Variants of a minibinder against a plant NAC domain protein

The target is Arabidopsis NAC domain containing protein 87 from Hibiscus trionum; the sequence used here may be only one domain of it. NAC proteins are a family of plant transcription factors. The binder is a minibinder of 75 residues.

Target sequence: MPDIPPGLVFDPSGVEILSFYLPMLIANGGNVVAGLGQYSKLIMVSNVYSCEPWFFFRDDEPDAFGRGEQRFVFSCREKIARKNSNGKRPRREVHGTEGGGFWKSSTGEKPVADEHGRVLGFFNMLNFYEYHGHNNDYKKKNRKGELKKTSWIMYEYRLNGERFQEWVICKIKKTCRKKREAAGEATEDDDGGLVREIEELASSPDED

Starting design: MLEEIIEVIKELFIEAEKDNKSASKSIEDDEGEPIIIDLELSKDDKYVTVAIQYGGLPPLIFRISKDKLKQDLKI

Backbone model:
Amino acid sequence: MPDIPPGLVFDPSGVEILSFYLPMLIANGGNVVAGLGQYSKLIMVSNVYSCEPWFFFRDDEPDAFGRGEQRFVFSCREKIARKNSNGKRPRREVHGTEGGGFWKSSTGEKPVADEHGRVLGFFNMLNFYEYHGHNNDYKKKNRKGELKKTSWIMYEYRLNGERFQEWVICKIKKTCRKKREAAGEATEDDDGGLVREIEELASSPDED
Amino acid sequence: MLEEIIEVIKELFIEAEKDNKSASKSIEDDEGEPIIIDLELSKDDKYVTVAIQYGGLPPLIFRISKDKLKQDLKI
């Protein structure tokens, strides 16, 4: 069973996620060991909406499997009922253990197509907003501007289909990583440009 | 087995750079299970994609910057 050479990072594209991993995991009931063997640590089985994103990064293991600075999670999500039409919107609130928050879409869903133009599914880029104050105050979101934008980004991938897709693979990463200033070193920009465009969502009256 | 995979990646990188494309090789582990290694250069020539497929499992897709690959493999 081969070890992964140092420096390689597990980083499948949306096409590869929707072609190789998500359909297999749905078909086998989330059995990552059956699908990936001893590489099963590359895709976690959890609920991305059950905790704050940094909890998926709390491990002390050396990166022997090439996870890098991102985590892939096979997750189930809940549909919310909304009178305003389609009943296809997932619940995006996180009740969490440290105050919770809310995942907010930046641009809506984008299609993922193969080399032949066939749409395999969609991805959604989401930003995590943290609630201020006490735990369990998540229902006050959007009413008083108590949300704080974080550097945490999630790409949520779902298969093509007209029904609500419960099962997804999410890629979670932190985009704000800045080097300390040092003489002669170049500054590294973070990838937060798209995230800044949704800062006004904290004033939205939207409820989940 | 790690050293053999590293040597294959070196070979594939050299081959892919000659054609500015990709290269592939199949080897076996000590138990005879096939390991298929594919290497592809990105179009912007900044990244290398390595797919490793063990036995009948789906391929695992890895990426690394071209510069870091050269540094780590001393090529």
């Amino acid at each position: 069973m081969p070890d992964i050479p140092p420096g390689l990072v597990f980083d499948p594209s949306g096409v590869e996620i929707l072609s190789f991993y998500l359909p297999m995991l749905i078909a086998n009931g989330g059995n990552v060991v059956a699908g990936l063997g001893q590489y099963s640590k590359l895709i976690m089985v959890s609920n991305v909406y059950s905790c704050e994103p940094w909890f998926f990064f709390r491990d002390d293991e050396p990166d022997a499997f090439g996870r890098g600075e991102q985590r892939f999670v096979f997750s189930c999500r809940e549909k919310i009922a909304r009178k305003n039409s389609n009943g296809k919107r997932p619940r995006r609130e996180v009740h969490g253990t440290e105050g919770g928050g809310f995942w907010k879409s930046s641009t809506g869903e984008k299609p993922v197509a193969d080399e032949h133009g066939r749409v395999l599914g969609f991805f959604n880029m989401l930003n995590f907003y943290e609630y201020h104050g006490h735990n369990n105050d998540y229902k006050k979101k959007n009413r008083k501007g108590e949300l704080k934008k974080t550097s945490w980004i999630m790409y949520e991938y779902r298969l093509n289909g007209e029904r609500f897709q419960e099962w997804v693979i999410c890629k979670i990463k932190k985009t704000c990583r800045k080097k300390r200033e040092a003489a002669g070193e170049a500054t590294e920009d973070d990838d937060g440009g798209l995230v800044r465009e949704i800062e006004e969502l904290a004033s939205s009256p939207d409820e989940d | 087995m790690l050293e053999e995979i590293i040597e294959v990646i070196k070979e594939l990188f050299i081959e892919a750079e000659k054609d500015n494309k990709s290269a592939s090789k199949s080897i076996e582990d000590d138990e005879g299970e096939p390991i298929i290694i594919d290497l592809e250069l990105s179009k912007d020539d900044k990244y290398v994609t390595v797919a490793i497929q063990y036995g009948g499992l789906p391929p695992l897709i890895f990426r690394i910057s071209k510069d870091k690959l050269k540094q780590d493999l001393k090529i």

Every structure and every binding effect described here is a computational prediction, not a measurement.

In the starting model, the binder sits against a largely greasy surface of the target. Its first helix places L2, I5, I6 and I9 near target residues P2, D3 and P5. Its third strand brings V50 to target L8 and Y54 to target M1 and P2. The loop residues P58 and P59 rest on target M24 and F20, on a helix. The fourth strand runs beside the target's N-terminal loop: the backbones of I61 and R63 hydrogen-bond with those of target D11 and V9, while F62 reaches target I4, L8, V9 and F10, and I64 covers target G7 and L8.

Each variant below is built on the parent, meaning the best design so far. A variant predicted to bind better becomes the new parent; otherwise the parent stays.

Variant 1 carries P58->L, in the loop before the fourth strand. It is predicted to bind better than the starting design and becomes the parent. P58 touches only target M24. L58 packs on target Y21, M24 and G35, and its backbone hydrogen-bonds with that of G35. Nearby, the binder's Y54 now meets target Y39. The likely reason is that leucine offers this greasy pocket a larger hydrophobic side chain than proline does.

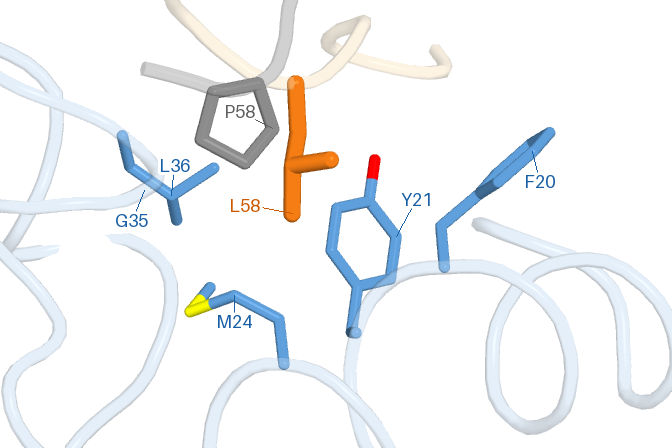
Close-up of P58->L near target residues F20, Y21, M24, G35 and L36, with the old side chain gray, the new one orange and the target's residues blue. Here and below, any dashes link polar atoms that lie close in one sampled model; the text counts only contacts that most of the models share.

Variant 2 combines L58->V in the loop with I61->V in the fourth strand. It is predicted to bind about as well as the parent, which stays. V58 still packs on target Y21 and M24, trades side-chain contact with G35 for L36, and keeps the backbone bond to G35. V61 keeps its contacts with target P12 and E16, and its backbone bonds to D11 and Y21. Both mutations shorten a greasy side chain without changing its character, which probably explains the small effect.

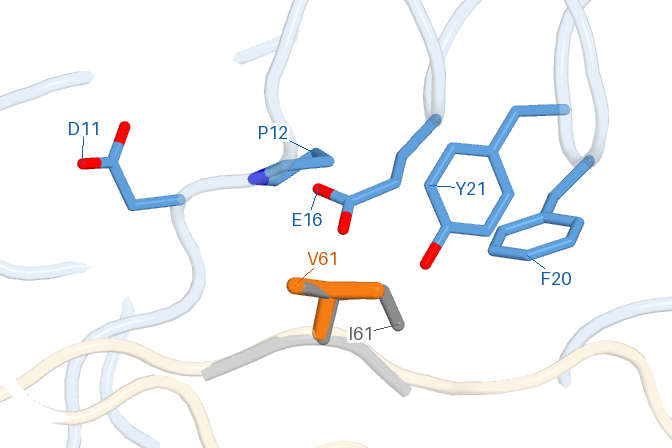
Close-up of I61->V near target residues D11, P12, E16, F20 and Y21.

Variant 3 carries L2->K, at the start of the first helix. It is predicted to bind worse, so the parent is kept. L2 packs on target D3, I4 and P5, whereas K2 makes only faint contact with that area. Farther away, I61 loses its backbone bond to target Y21, and P59 loses F20. A charged side chain probably suits this mostly greasy patch poorly, even with the acidic D3 of the target close by.

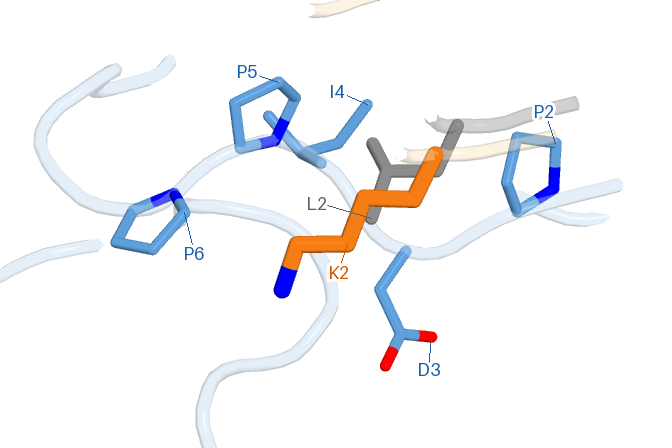
Close-up of L2->K near target residues P2, D3, I4, P5 and P6.

Variant 4 pairs L58->P, which restores the original loop residue, with K74->N near the binder's C-terminus. The prediction is worse binding, and the parent remains. P58 is left with target M24 alone, losing Y21, G35 and the backbone bond to G35, while Y54 lets go of target Y39. Residue 74 has no steady target contact before or after. The two mutations are not separated, but the result agrees with the first variant: the smaller proline probably fills this pocket less well.

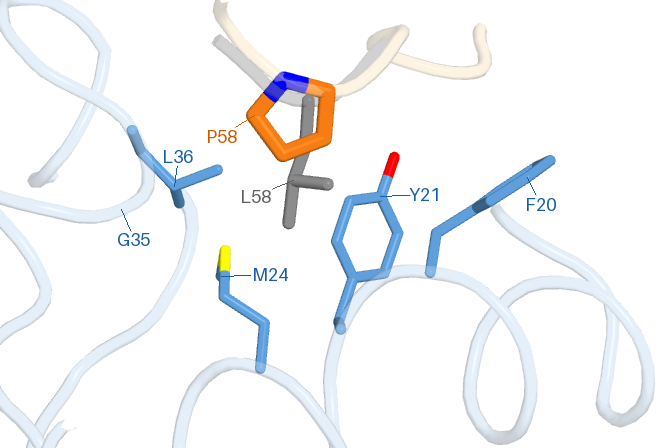
Close-up of L58->P near target residues F20, Y21, M24, G35 and L36.

Variant 5 carries F62->K, in the middle of the fourth strand. It is predicted to bind far worse, and the parent stands. In the parent, F62 packs on target I4, L8, V9 and F10, a thoroughly hydrophobic setting. With K62, the modelling no longer settles on a reliable placement of the binder, so there are no new contacts to compare. A plausible reason is that a positive charge is costly to bury among greasy neighbors.

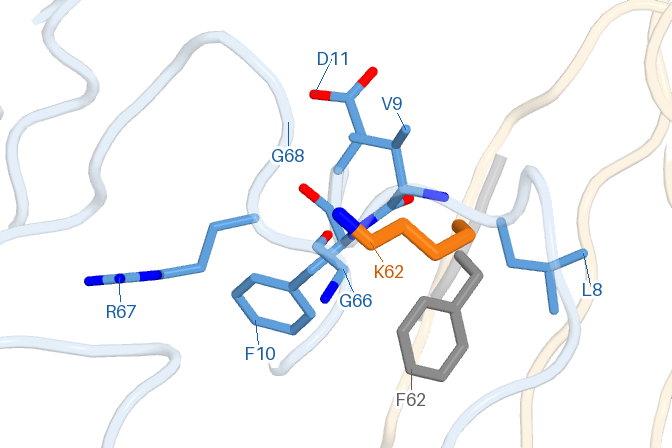
Close-up of F62->K, with the variant laid onto the earlier design's pose, near target residues L8, V9, F10, D11, G66, R67 and G68.

Variant 6 carries K46->R, in a binder loop. Its predicted binding is about equal to the parent's, which is retained. Neither K46 nor R46 holds a steady contact with the target, and both side chains are positively charged. Swapping like for like away from the interface would be expected to matter little.

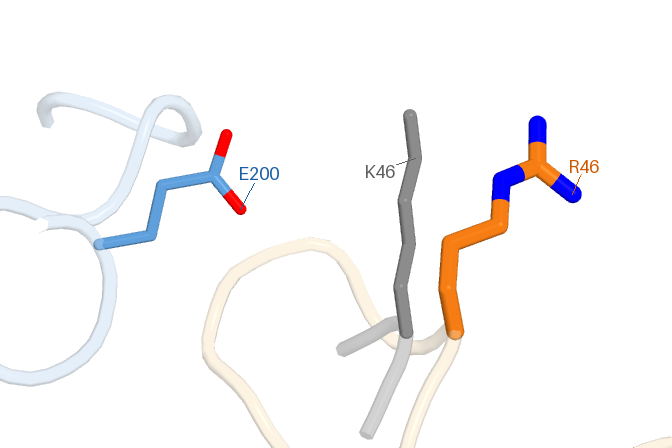
Close-up of K46->R, with target residue E200 drawn.

Variant 7 combines L60->A in the fourth strand with L73->F in the second helix. It is predicted to bind better and becomes the new parent. A60 still packs on target Y39, as L60 does. L73 has no steady target contact, but F73 packs on target P5 and L8. Y54 exchanges its hydrogen bond to target Y39 for bonds to D3 and Q38, and I52 reaches Y39. The broad aromatic ring of F73 may help by covering greasy surface, but the pair is untested as singles, so neither mutation can claim the gain.

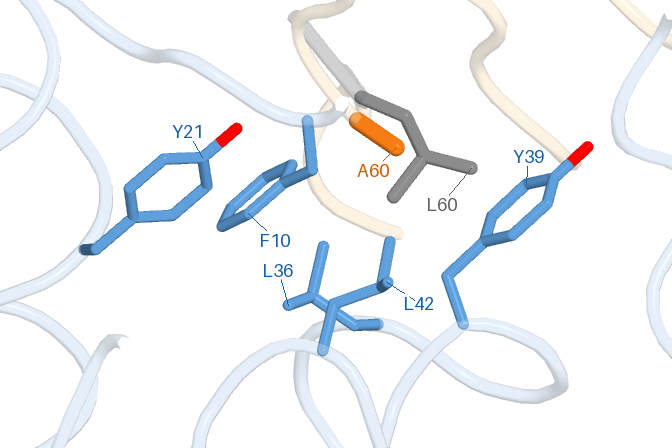
Close-up of L60->A near target residues F10, Y21, L36, Y39 and L42.

Variant 8 brings together I52->E and Y54->F, both in the third strand. It is predicted to bind worse than the parent, which stays. E52 keeps its contact with target Y39 and adds a hydrogen bond to it. F54 still packs on target Q38 and Y39 but gives up the hydrogen bonds to D3 and Q38, since phenylalanine lacks tyrosine's hydroxyl. That loss is a reasonable suspect, although the new charge at position 52 could contribute as well.

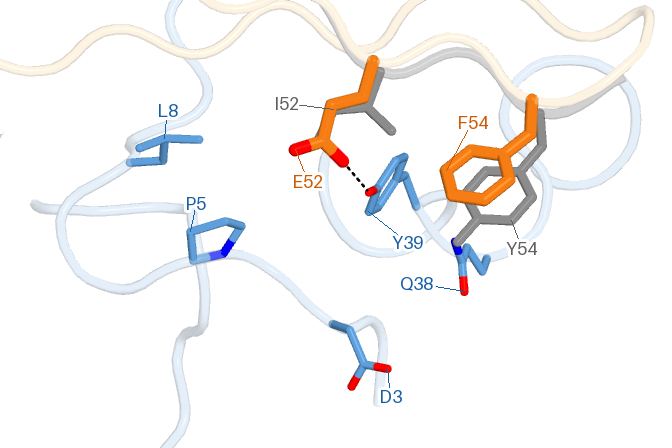
Close-up of Y54->F and I52->E near target residues D3, P5, L8, Q38 and Y39.

Variant 9 carries I64->A, at the end of the fourth strand. Predicted binding is about the same, and the parent does not change. I64 packs on target G7 and L8; the much smaller A64 only grazes them. I6 also loses target P6, and F73 loses L8. The contacts do not explain why so much lost packing leaves the prediction level.

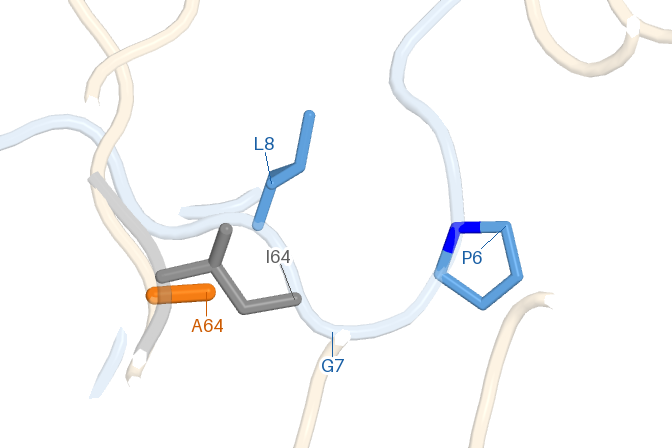
Close-up of I64->A near target residues P6, G7 and L8.

Variant 10 carries L2->M, returning to the first helix. It is predicted to bind about as well as the parent, which remains in place. M2 packs on target D3, I4 and P5, exactly the residues L2 touches. Leucine and methionine are both uncharged, hydrophobic and similar in size, so an even result is unsurprising.

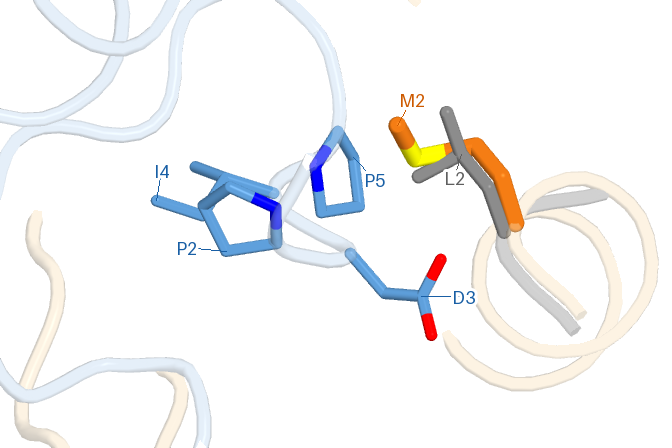
Close-up of L2->M, with the old binder laid onto the new pose, near target residues P2, D3, I4 and P5.

Variant 11 carries D72->N, in the second helix. The prediction puts it level with the parent, and the parent is kept. D72 makes only marginal contact with target P6 and G7. N72 packs on P6, and its side chain hydrogen-bonds to the backbone of P6. One extra polar contact, where the parent has little, may be too small a change to register.

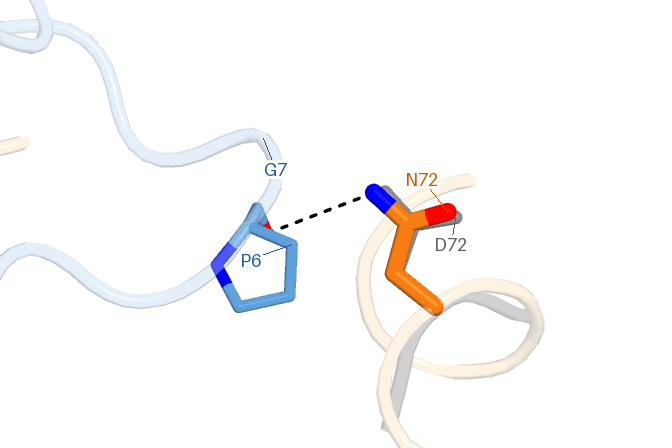
Close-up of D72->N near target residues P6 and G7.

Variant 12 joins K68->E and D72->Y, both in the second helix. Its predicted binding is about the same as the parent's, so nothing is carried forward. K68 barely meets target G7, and E68 has no steady contact at all. Y72 packs on target P6 and G7 more firmly than D72 does, and the backbone of L2 gains a hydrogen bond to D3. The contacts do not show why these gains fail to lift the prediction.

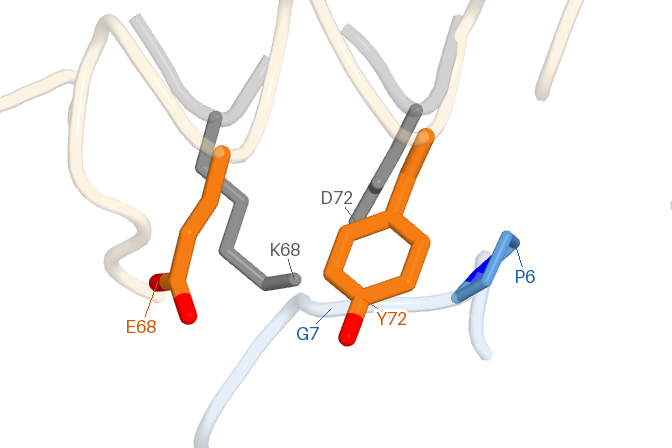
Close-up of D72->Y and K68->E near target residues P6 and G7.

Variant 13 puts L58->M in the loop together with F62->Y in the fourth strand. It is predicted to bind far worse, and the parent stays. M58 keeps target F20 and M24 and the backbone bond to G35. Y62 still packs on target I4, L8, V9 and F10, but it leaves Y39 and L42, touches G66, and its side chain hydrogen-bonds to the backbone of F65. Y54 also loses its bond to target D3. The added hydroxyl may sit badly in a greasy pocket, though this variant alone cannot separate the two mutations.

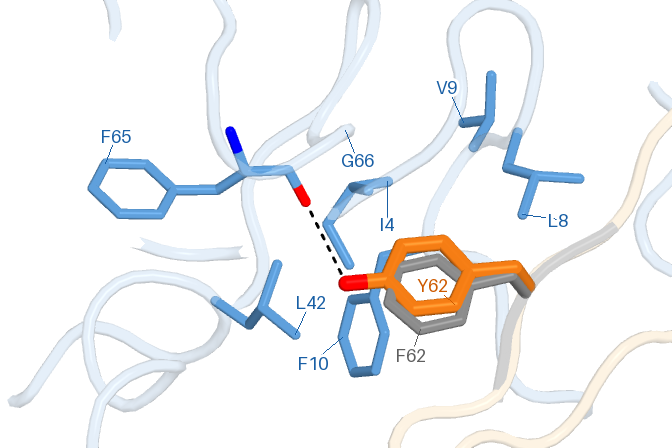
Close-up of F62->Y near target residues I4, L8, V9, F10, L42, F65 and G66.

Variant 14 combines I5->M in the first helix with I61->F in the fourth strand. The prediction is about equal to that for the parent, which holds its place. M5 keeps target D3 but drops P5. F61 retains target P12 and E16, adds F20 and Y21, and preserves the backbone bonds to D11 and Y21. Every side chain involved is hydrophobic, which probably helps the interface absorb the changes in shape.

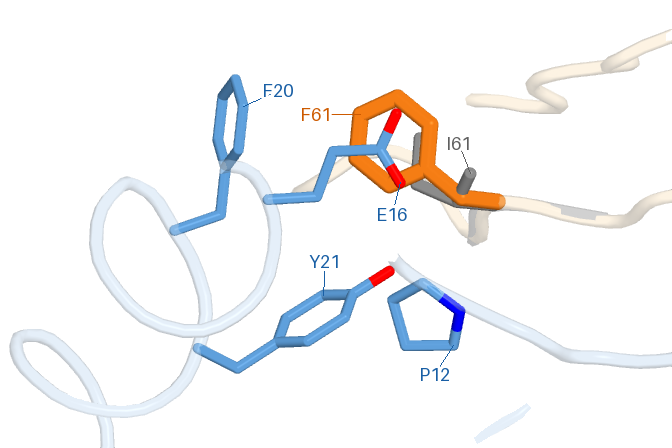
Close-up of I61->F near target residues P12, E16, F20 and Y21.

Variant 15 pairs K68->D with F73->Y, both in the second helix. It is predicted to bind about as well as the parent, which is again retained. D68 has no steady contact, in place of K68's faint one with target G7. F73 packs on target P5 and L8; Y73 shifts to P6, packing there and hydrogen-bonding through its side chain to the P6 backbone. Y54 loses its bond to target D3. The new polar contact may offset the lost greasy ones.

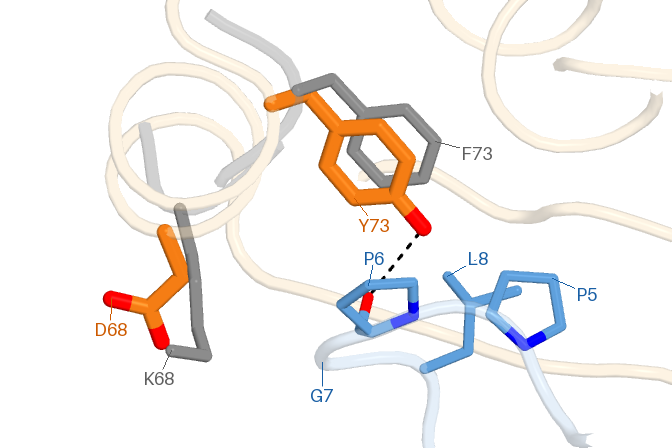
Close-up of F73->Y and K68->D near target residues P5, P6, G7 and L8.

Variant 16 carries A60->Y and F62->Y, two residues apart in the fourth strand. It is predicted to bind far worse, leaving the parent unchanged. A60 packs on target Y39, while the much bulkier Y60 turns up against F10, L36 and L42. Y62 again gives up target Y39 and L42 and hydrogen-bonds to the backbone of F65. I9 loses target P5, and V50 loses L8. Crowding from two larger side chains is a possible cause, but their separate effects are unknown.

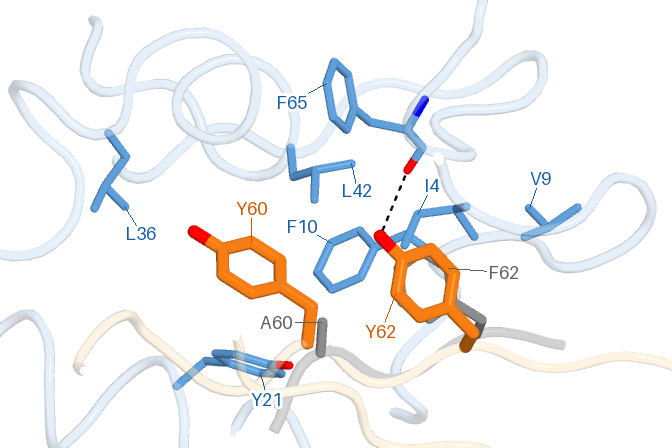
Close-up of F62->Y and A60->Y near target residues I4, V9, F10, Y21, L36, L42 and F65.

Variant 17 combines L57->H in the loop with R63->W in the fourth strand. It is predicted to bind worse than the parent, which stays. H57 gains side-chain hydrogen bonds to the backbones of target A34 and G37. W63 keeps the backbone bond to V9 and reaches target R196, but loses R63's salt bridge with E16 and its side-chain hydrogen bond to the D11 backbone. Losing a positive charge beside the acidic E16 is the likelier cost, though the mutations are not tested apart.

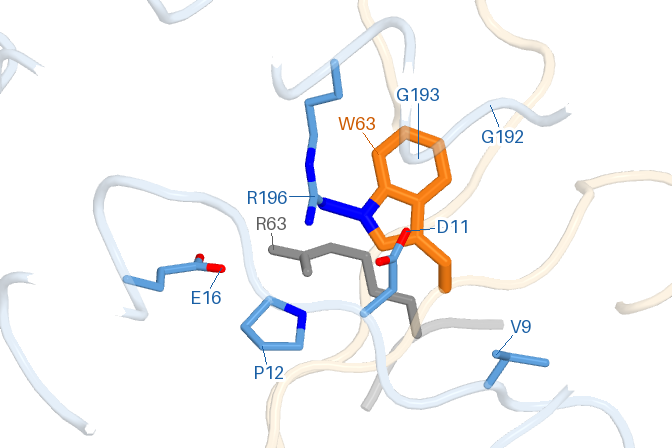
Close-up of R63->W near target residues V9, D11, P12, E16, G192, G193 and R196.

The overall best is therefore the seventh variant, which carries P58->L, L60->A and L73->F. It is predicted to bind far better than the starting design, and its interface is modelled with confidence.

Final design: MLEEIIEVIKELFIEAEKDNKSASKSIEDDEGEPIIIDLELSKDDKYVTVAIQYGGLLPAIFRISKDKLKQDFKI

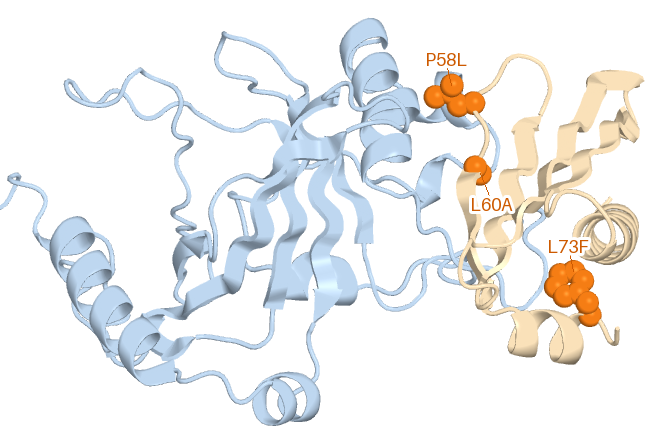
The whole final complex, with the target pale blue, the binder pale orange and the side chains that differ from the start shown as orange spheres.

What this target wants from a binder, as far as these predictions go, is a hydrophobic face with a few well-placed polar contacts. The fourth strand is central. Position 62 favors phenylalanine, set among target I4, L8, V9, F10, Y39 and L42. Lysine there is predicted to be far worse on its own, and tyrosine appears in two variants that are also far worse, each time beside another mutation. At position 61, isoleucine, valine and phenylalanine all seem acceptable, provided the backbone bonds to target D11 and Y21 survive. Arginine at 63 suits the acidic E16, and replacing it with tryptophan is best avoided, though that test also changed position 57.

In the loop, position 58 favors a greasy side chain larger than proline, beside target Y21, M24 and G35. Leucine is the best supported and valine looks comparable; methionine has been seen only alongside F62->Y, so it remains unjudged. At the first helix, position 2 accepts leucine or methionine near target D3, I4 and P5, but not lysine. Tyrosine at 54 is worth keeping for its polar contacts with target Q38 and D3, although the D3 bond can vanish without a predicted penalty.

Other places are more forgiving or less certain. Alanine at 60 and phenylalanine at 73 arrive together in the best design, so their shares of the gain are unknown, and tyrosine at 73 fares about as well. Positions 46, 68 and 72 tolerate the changes tried, and even I64 can shrink to alanine. The predictions favor protecting the greasy core and the charge pairing with E16 first, and they warn that adding a contact at the edge does not by itself improve predicted binding.